# Nanobody mutations against a bacterial HIT-like protein

Target, a bacterial HIT-like protein: MSSIFTKIINGEIPSYKIYENEKVYAFLDIHPATRGHTLVVPKIEVDYFADVPADYATALMTAAQTISKALDQATGCKRTQLIIAGRDVPHTHIHLIPSENIGDIRTSDTLTFSDEEMEDIQEKIIAFL

Starting nanobody, numbered sequentially along the chain: EVQLVESGGGLVQPGGSLTLSCAASGFTFSDYTMAWYRQAPGKKRELVAYISPDGNTKYMKSVKGRFTISRDNAKNSVYLQMNSLRAEDTAVYYCAAWHYYTADLYWGQGTLVTVSS

Predicted complex (target, then binder):
Amino acid sequence: MSSIFTKIINGEIPSYKIYENEKVYAFLDIHPATRGHTLVVPKIEVDYFADVPADYATALMTAAQTISKALDQATGCKRTQLIIAGRDVPHTHIHLIPSENIGDIRTSDTLTFSDEEMEDIQEKIIAFL
Amino acid sequence: EVQLVESGGGLVQPGGSLTLSCAASGFTFSDYTMAWYRQAPGKKRELVAYISPDGNTKYMKSVKGRFTISRDNAKNSVYLQMNSLRAEDTAVYYCAAWHYYTADLYWGQGTLVTVSS
């Protein structure tokens, strides 16, 4: 039984794609903590980050670095913060949260954006990749 | 048992309108994203529109401005209002539901929409 992120990677469920390579897929969180909140996931289905094979863990962190720089430029935030929590979906995912304050990493305090607003930030992020 | 039952399909002339309905049972409707997909003969099934539990919508570009997705949580139903129909809208339309956390993905049996003179 595949995770919802595997269904997104396979195109069965739509996403606002940001970045993709052989090991990694990244897309906007549809319940973002801040504008541009991005999820970075491995293309293998492993629940717990500690169990992620080393080559995938390296690919995840490398992608997270590249995307964070693009997020900083696209949003103008002070710094993109990175969190791996793994409580909501049993598929490893890195949260990249453009932030002004440390407390902006609270993923339970979400915002709502229209499809047009999501497409706008998606395009801006991609322009800086 | 999860059921998604579509209705409202049929034959319509170009420029016409149809309303598709999907009645859902067997899951907590208000927690699911509801969606319409379509599949034309010889084509891949493609997303037409979805509506999240919170009411946020997304449409494929070719239907934006012509189609409207809506939901009624009290009736466990999702609707697709299709206006200004074109021949390329001819397809079997499928109701779908997915849950963000459980990864459930449910499909209806489909309802045929034919746009032809």

All structures and binding outcomes here were predicted, with no experimental measurements behind them.

## Glutamine in place of Lys58, phenylalanine in place of Trp98

As a result of glutamine in place of the nanobody's Lys58 and phenylalanine in place of its Trp98, predicted affinity fell sharply. Lys58, in CDR2, had rested against target Tyr16 and formed salt bridges with target Asp115 and Glu119. Trp98, in CDR3, had covered target Ile13 and Pro14.

The candidate gave up a charge and some ring surface together, and could not be placed reliably on the target. Neither mutation could be blamed alone, and the starting design remained the incumbent.

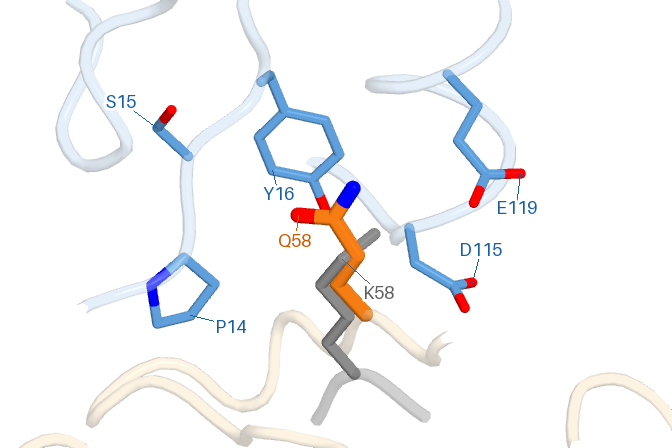
Glutamine (orange) in place of Lys58 (gray), with target residues including Tyr16, Asp115 and Glu119 in blue. Dashes in these pictures mark polar contacts in a single prediction; the description keeps to bonds found in a majority of the models.

## Tyrosine in place of Leu105

When it came to tyrosine in place of Leu105, modelled binding got much worse. This CDR3 leucine had leaned on target Lys7, whose side chain is hydrocarbon below its charged tip. No convincing complex emerged, perhaps because a rigid ring fitted there less easily.

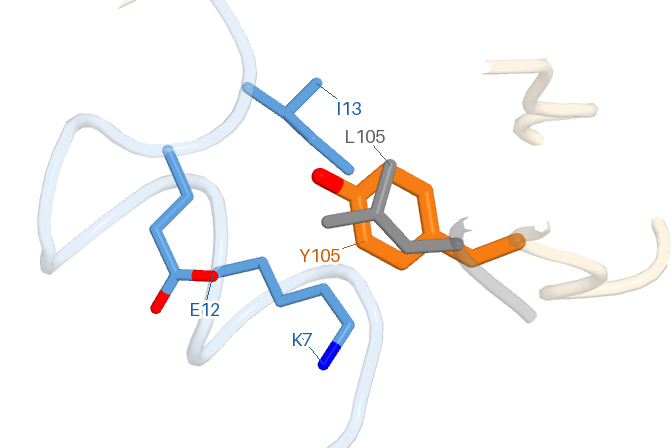
Tyrosine in place of Leu105, near target Lys7, Glu12 and Ile13.

## Asparagine in place of Lys58

For asparagine in place of Lys58, the predicted verdict was a severely impaired binder, with no dependable pose. Short, neutral asparagine cannot form lysine's salt bridges to target Asp115 and Glu119. A change at position 58 was thus enough for a large loss, even with Trp98 intact.

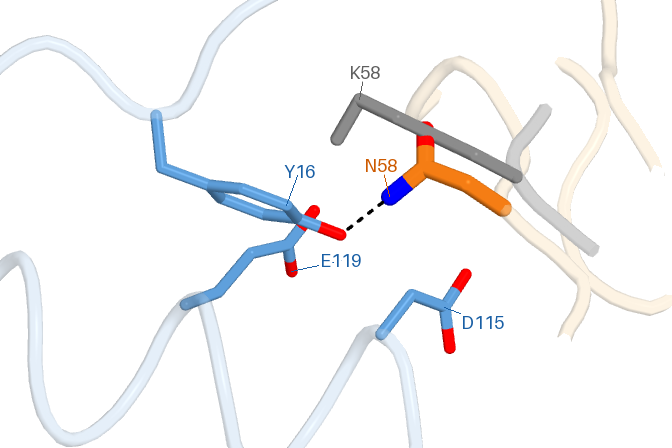
Asparagine in place of Lys58, near target Tyr16, Asp115 and Glu119.

## Phenylalanine in place of Tyr100

With phenylalanine in place of Tyr100, the modelled complex seemed more loosely bound, and its geometry was uncertain. This CDR3 tyrosine had only grazed target Ile4, Phe5, Asp29, Leu39 and Val89. Its hydroxyl apparently mattered, although those faint contacts did not show why.

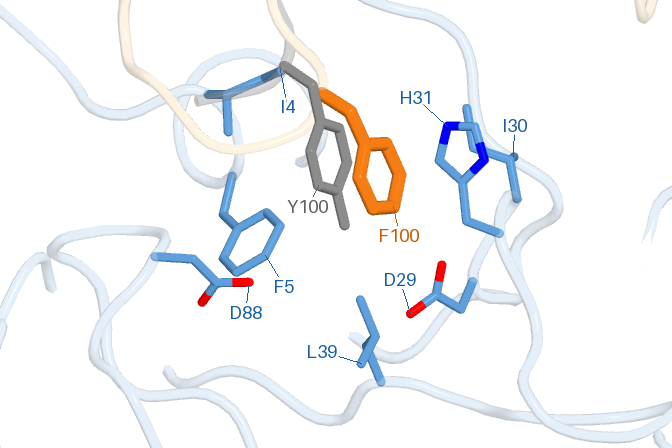
Phenylalanine in place of Tyr100, near target Ile4, Phe5, Asp29 and Leu39.

## Arginine in place of Lys58

As a result of arginine in place of Lys58, predicted affinity increased, and this candidate became the incumbent. Arginine kept the packing against target Tyr16 and Asp115 and the salt bridge to Asp115, but lost the bridge to Glu119. Its flat, positively charged guanidinium group may have better suited a site with an aromatic ring beside a carboxylate.

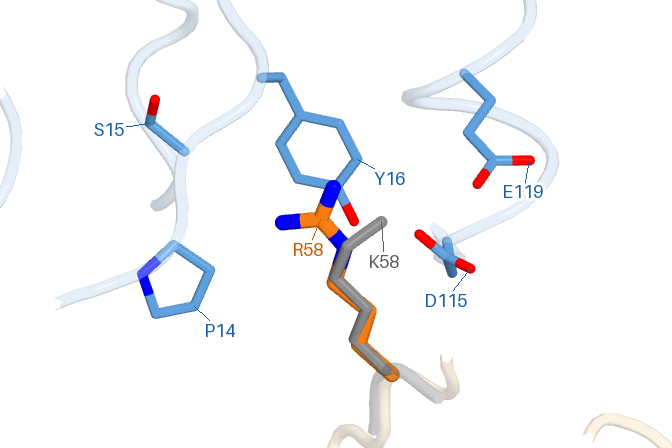
Arginine in place of Lys58, near target Tyr16, Asp115 and Glu119.

## Arginine in place of Tyr100, glutamate in place of Asp104

As for arginine in place of Tyr100 and glutamate in place of Asp104, computed binding got worse. In the new incumbent, Tyr100 had sat against hydrophobic target Ile4, Phe5 and Ile30. Arginine traded those for packing and a hydrogen bond with target His31, while either acid at 104 merely brushed target Met1.

Elsewhere, binder Arg58 lost its salt bridge and binder Ala103 lost contact with target Ile4. The new hydrogen bond probably could not repay these losses.

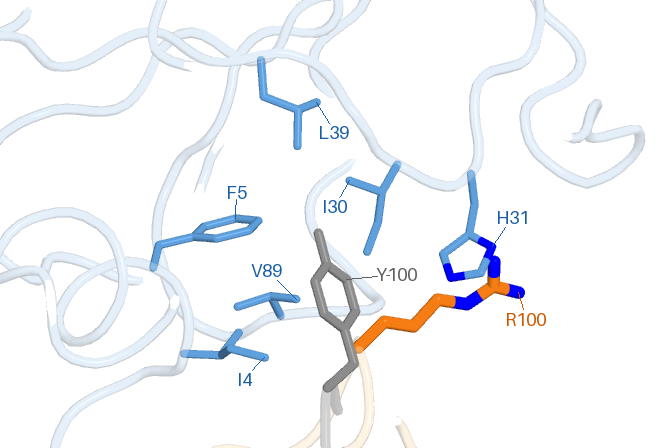
Arginine in place of Tyr100, near target Ile4, Phe5, Ile30 and His31.

## Valine in place of Trp98, tyrosine in place of Ala103

The verdict on valine in place of Trp98 with tyrosine in place of Ala103 was a far weaker predicted binder, lacking a credible pose. Ala103 had nestled against target Ser3 and Ile4, its backbone hydrogen-bonded to target Lys7. Tyrosine may have crowded that spot, while valine offered much less surface to target Ile13 and Pro14.

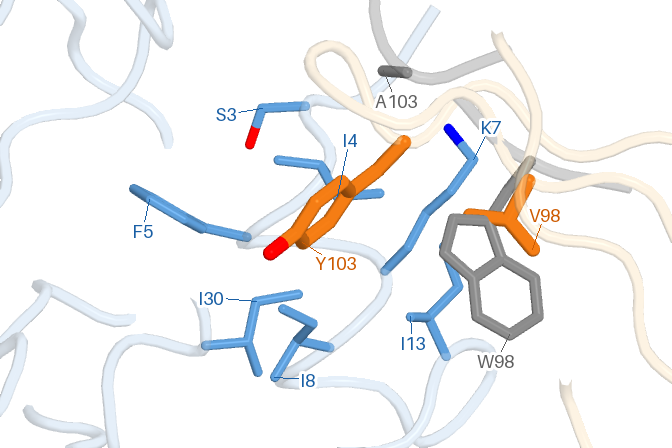
Valine in place of Trp98 and tyrosine in place of Ala103, laid onto the earlier design's pose near target Ser3, Ile4, Lys7 and Ile13.

## Isoleucine in place of Trp98

With isoleucine in place of Trp98, the computed complex seemed far looser and had no well-defined arrangement. Isoleucine is hydrophobic too, so target Ile13 and Pro14 probably needed the broad, flat indole as well as a nonpolar partner.

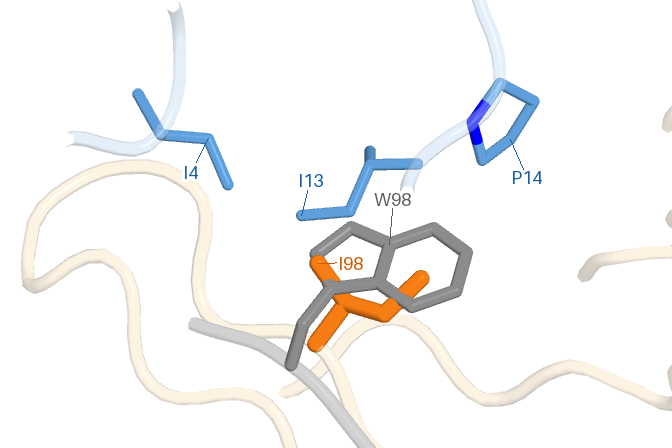
Isoleucine in place of Trp98, near target Ile4, Ile13 and Pro14.

## Tyrosine in place of Arg58, phenylalanine in place of Ala103

As a result of tyrosine in place of Arg58 and phenylalanine in place of Ala103, expected affinity dropped steeply. The pair removed the charge facing target Asp115 and added bulk beside target Ser3 and Ile4. Either could explain why no reliable complex was found.

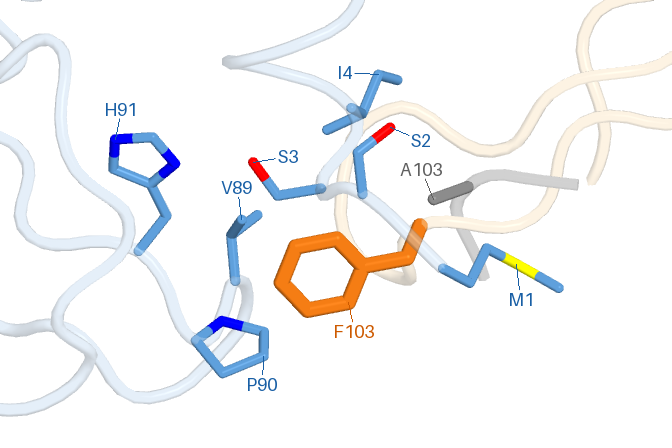
Phenylalanine in place of Ala103, near target Ser3, Ile4, Val89 and Pro90.

## Methionine in place of Tyr100, tyrosine in place of Ala103

When it came to methionine in place of Tyr100 and tyrosine in place of Ala103, predicted binding got much worse, leaving the pose unresolved. The ring against target Ile4, Phe5 and Ile30 was gone. Bulk at binder position 103 again accompanied a large loss, but the second mutation obscured its role.

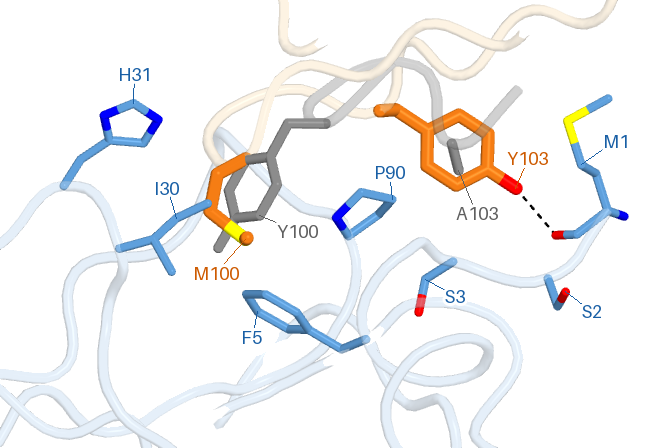
Methionine in place of Tyr100 and tyrosine in place of Ala103, near target Ser3, Phe5, Ile30 and His31.

## Tryptophan in place of Tyr101

For tryptophan in place of Tyr101, the computed verdict was an impaired binder. The larger ring kept tyrosine's contacts with target Asp88 and Val89 and also reached target His31. Extra contact did not bring improvement, and the reason for the loss was unclear.

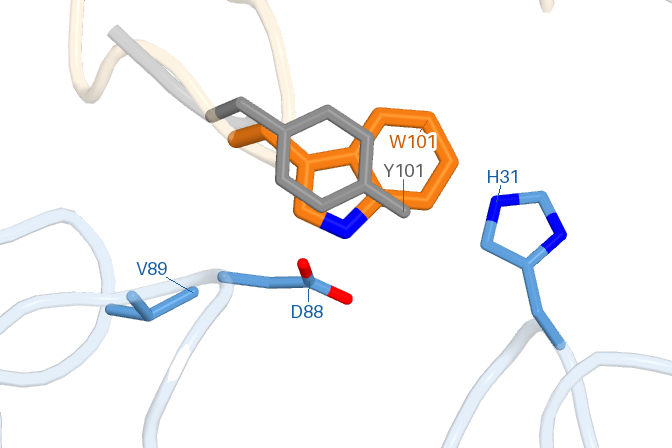
Tryptophan in place of Tyr101, near target His31, Asp88 and Val89.

## Leucine in place of Tyr50

With leucine in place of Tyr50, the predicted complex seemed much more loosely bound, without a trustworthy orientation. This CDR2 tyrosine had met target Pro14, as had binder Leu47 and Trp98. Proline often packs well against aromatic faces, which may explain why leucine was a poor substitute.

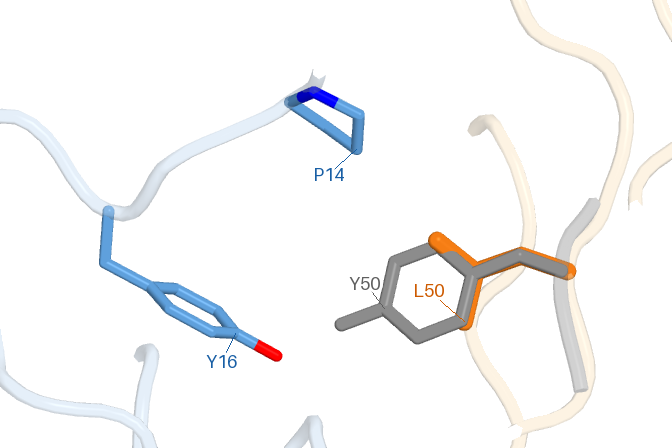
Leucine in place of Tyr50, near target Pro14 and Tyr16.

## Valine in place of Tyr100

As a result of valine in place of Tyr100, modelled affinity decreased greatly, and no clear binding mode remained. Valine was probably too short to span target Ile4, Phe5 and Ile30 as tyrosine had.

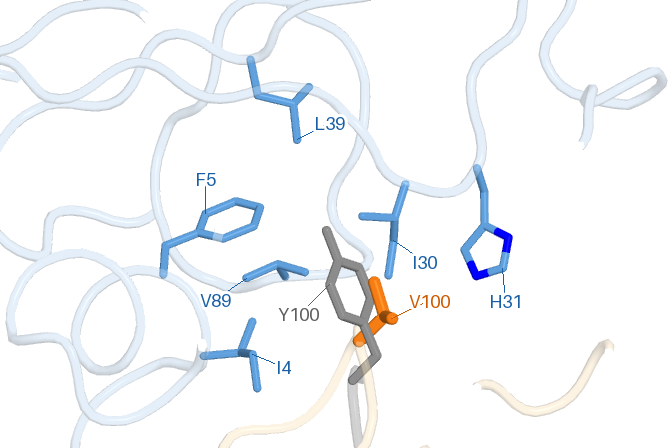
Valine in place of Tyr100, near target Ile4, Phe5 and Ile30.

## Valine in place of Arg58

As for valine in place of Arg58, predicted binding got far worse, with no secure placement. Valine lacked the charge to pair with target Asp115 and probably the reach to pack against target Tyr16.

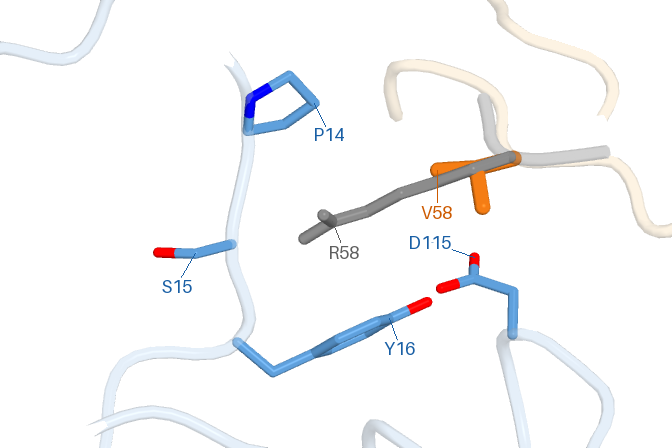
Valine in place of Arg58, near target Tyr16 and Asp115.

## Threonine in place of Ser52

Threonine in place of Ser52 was judged a weaker binder in the predictions. Serine had made no lasting target contact, and threonine only skimmed target Ile30, so the contacts did not explain the cost of the added methyl group.

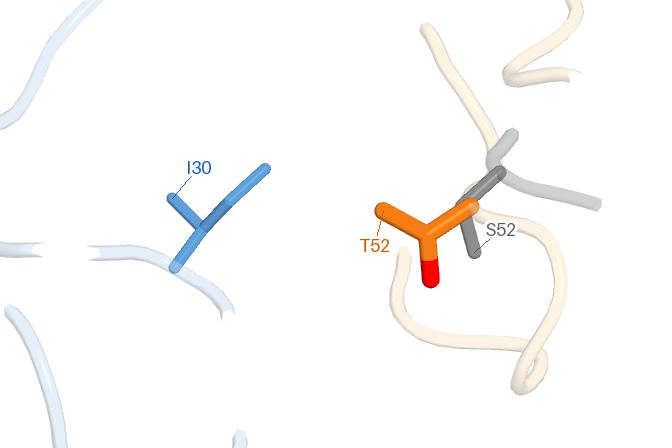
Threonine in place of Ser52, near target Ile30.

## Arginine in place of Thr57, phenylalanine in place of Arg58

With arginine in place of Thr57 and phenylalanine in place of Arg58, the modelled complex seemed far looser and was poorly defined. Thr57 had scarcely reached target Asp115, whereas Arg58 had formed a salt bridge with it. A positive charge one position away apparently could not substitute.

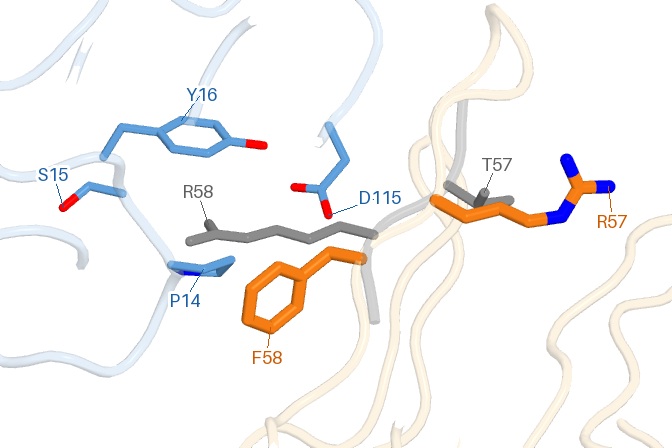
Arginine in place of Thr57 and phenylalanine in place of Arg58, near target Tyr16 and Asp115.

## Histidine in place of Thr57, glycine in place of Ala103

As a result of histidine in place of Thr57 and glycine in place of Ala103, predicted affinity increased, and both joined Arg58 in the incumbent. Histidine, like threonine, hardly touched target Asp115. Glycine gave up the packing on target Ser3 and Ile4 but kept the backbone hydrogen bond to target Lys7.

Binder Tyr100 also gained contact with target His31. Glycine's flexibility may have let CDR3 settle differently, but neither mutation was tested alone.

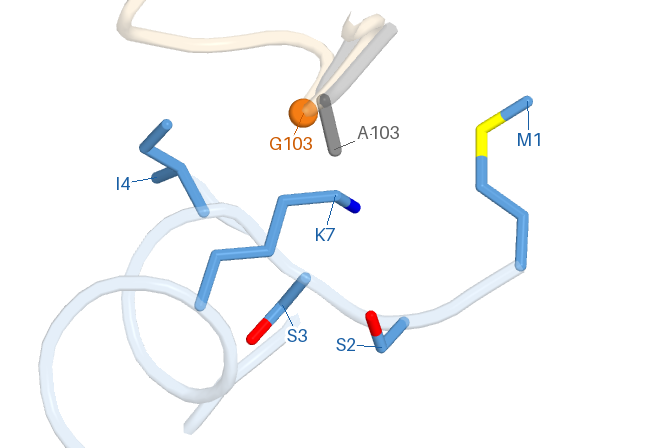
Glycine in place of Ala103, near target Ser3, Ile4 and Lys7.

## Glutamate in place of Asp54

When it came to glutamate in place of Asp54, computed binding got better, and the mutation was kept. The longer CDR2 side chain retained its charge and exchanged a glancing contact with target Thr112 for an equally faint one with target His31. That shift did not clearly account for the gain.

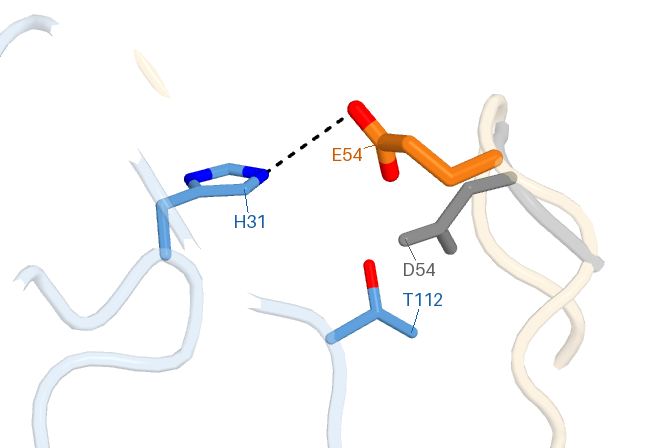
Glutamate in place of Asp54, near target His31 and Thr112.

## The resulting design

The best design overall was: EVQLVESGGGLVQPGGSLTLSCAASGFTFSDYTMAWYRQAPGKKRELVAYISPEGNHRYMKSVKGRFTISRDNAKNSVYLQMNSLRAEDTAVYYCAAWHYYTGDLYWGQGTLVTVSS

It carried Glu54, His57, Arg58 and Gly103. Its predicted binding was far better than the starting design's, with moderate confidence in the modelled interface.

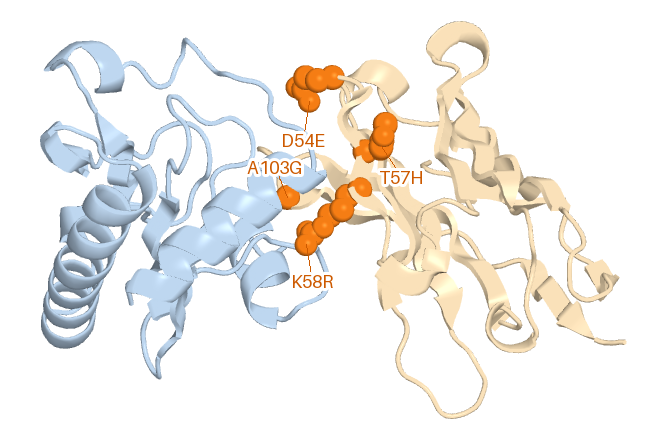
The whole final complex, with the target pale blue, the binder pale orange and side chains that differ from the start as orange spheres.

## What this target wants from a binder

The predictions favored a long, positive side chain at binder position 58, preferably arginine, facing target Tyr16 and Asp115. They also favored aromatic rings: binder Tyr50 and Trp98 around target Pro14, binder Tyr100 against target Ile30 and His31, and binder Tyr101 against target Asp88. Target Lys7 was best served by binder Leu105 and the backbone of a small residue at 103. At the margins, the favored design had Glu54 and, together with Gly103, His57.

The framework contributed contacts that were never varied: Tyr37 hydrogen-bonded to the backbone of target Glu12, Leu47 met target Pro14, and Lys64 formed salt bridges with target Asp115, Glu116 and Glu119.

The predictions argued against neutral residues at binder position 58, aliphatic replacements at 50 or 98, giving up tyrosine at 100, and the larger side chains tried at 52, 101 and 105. Aromatic residues at 103 also looked unfavorable, though they appeared only alongside other mutations.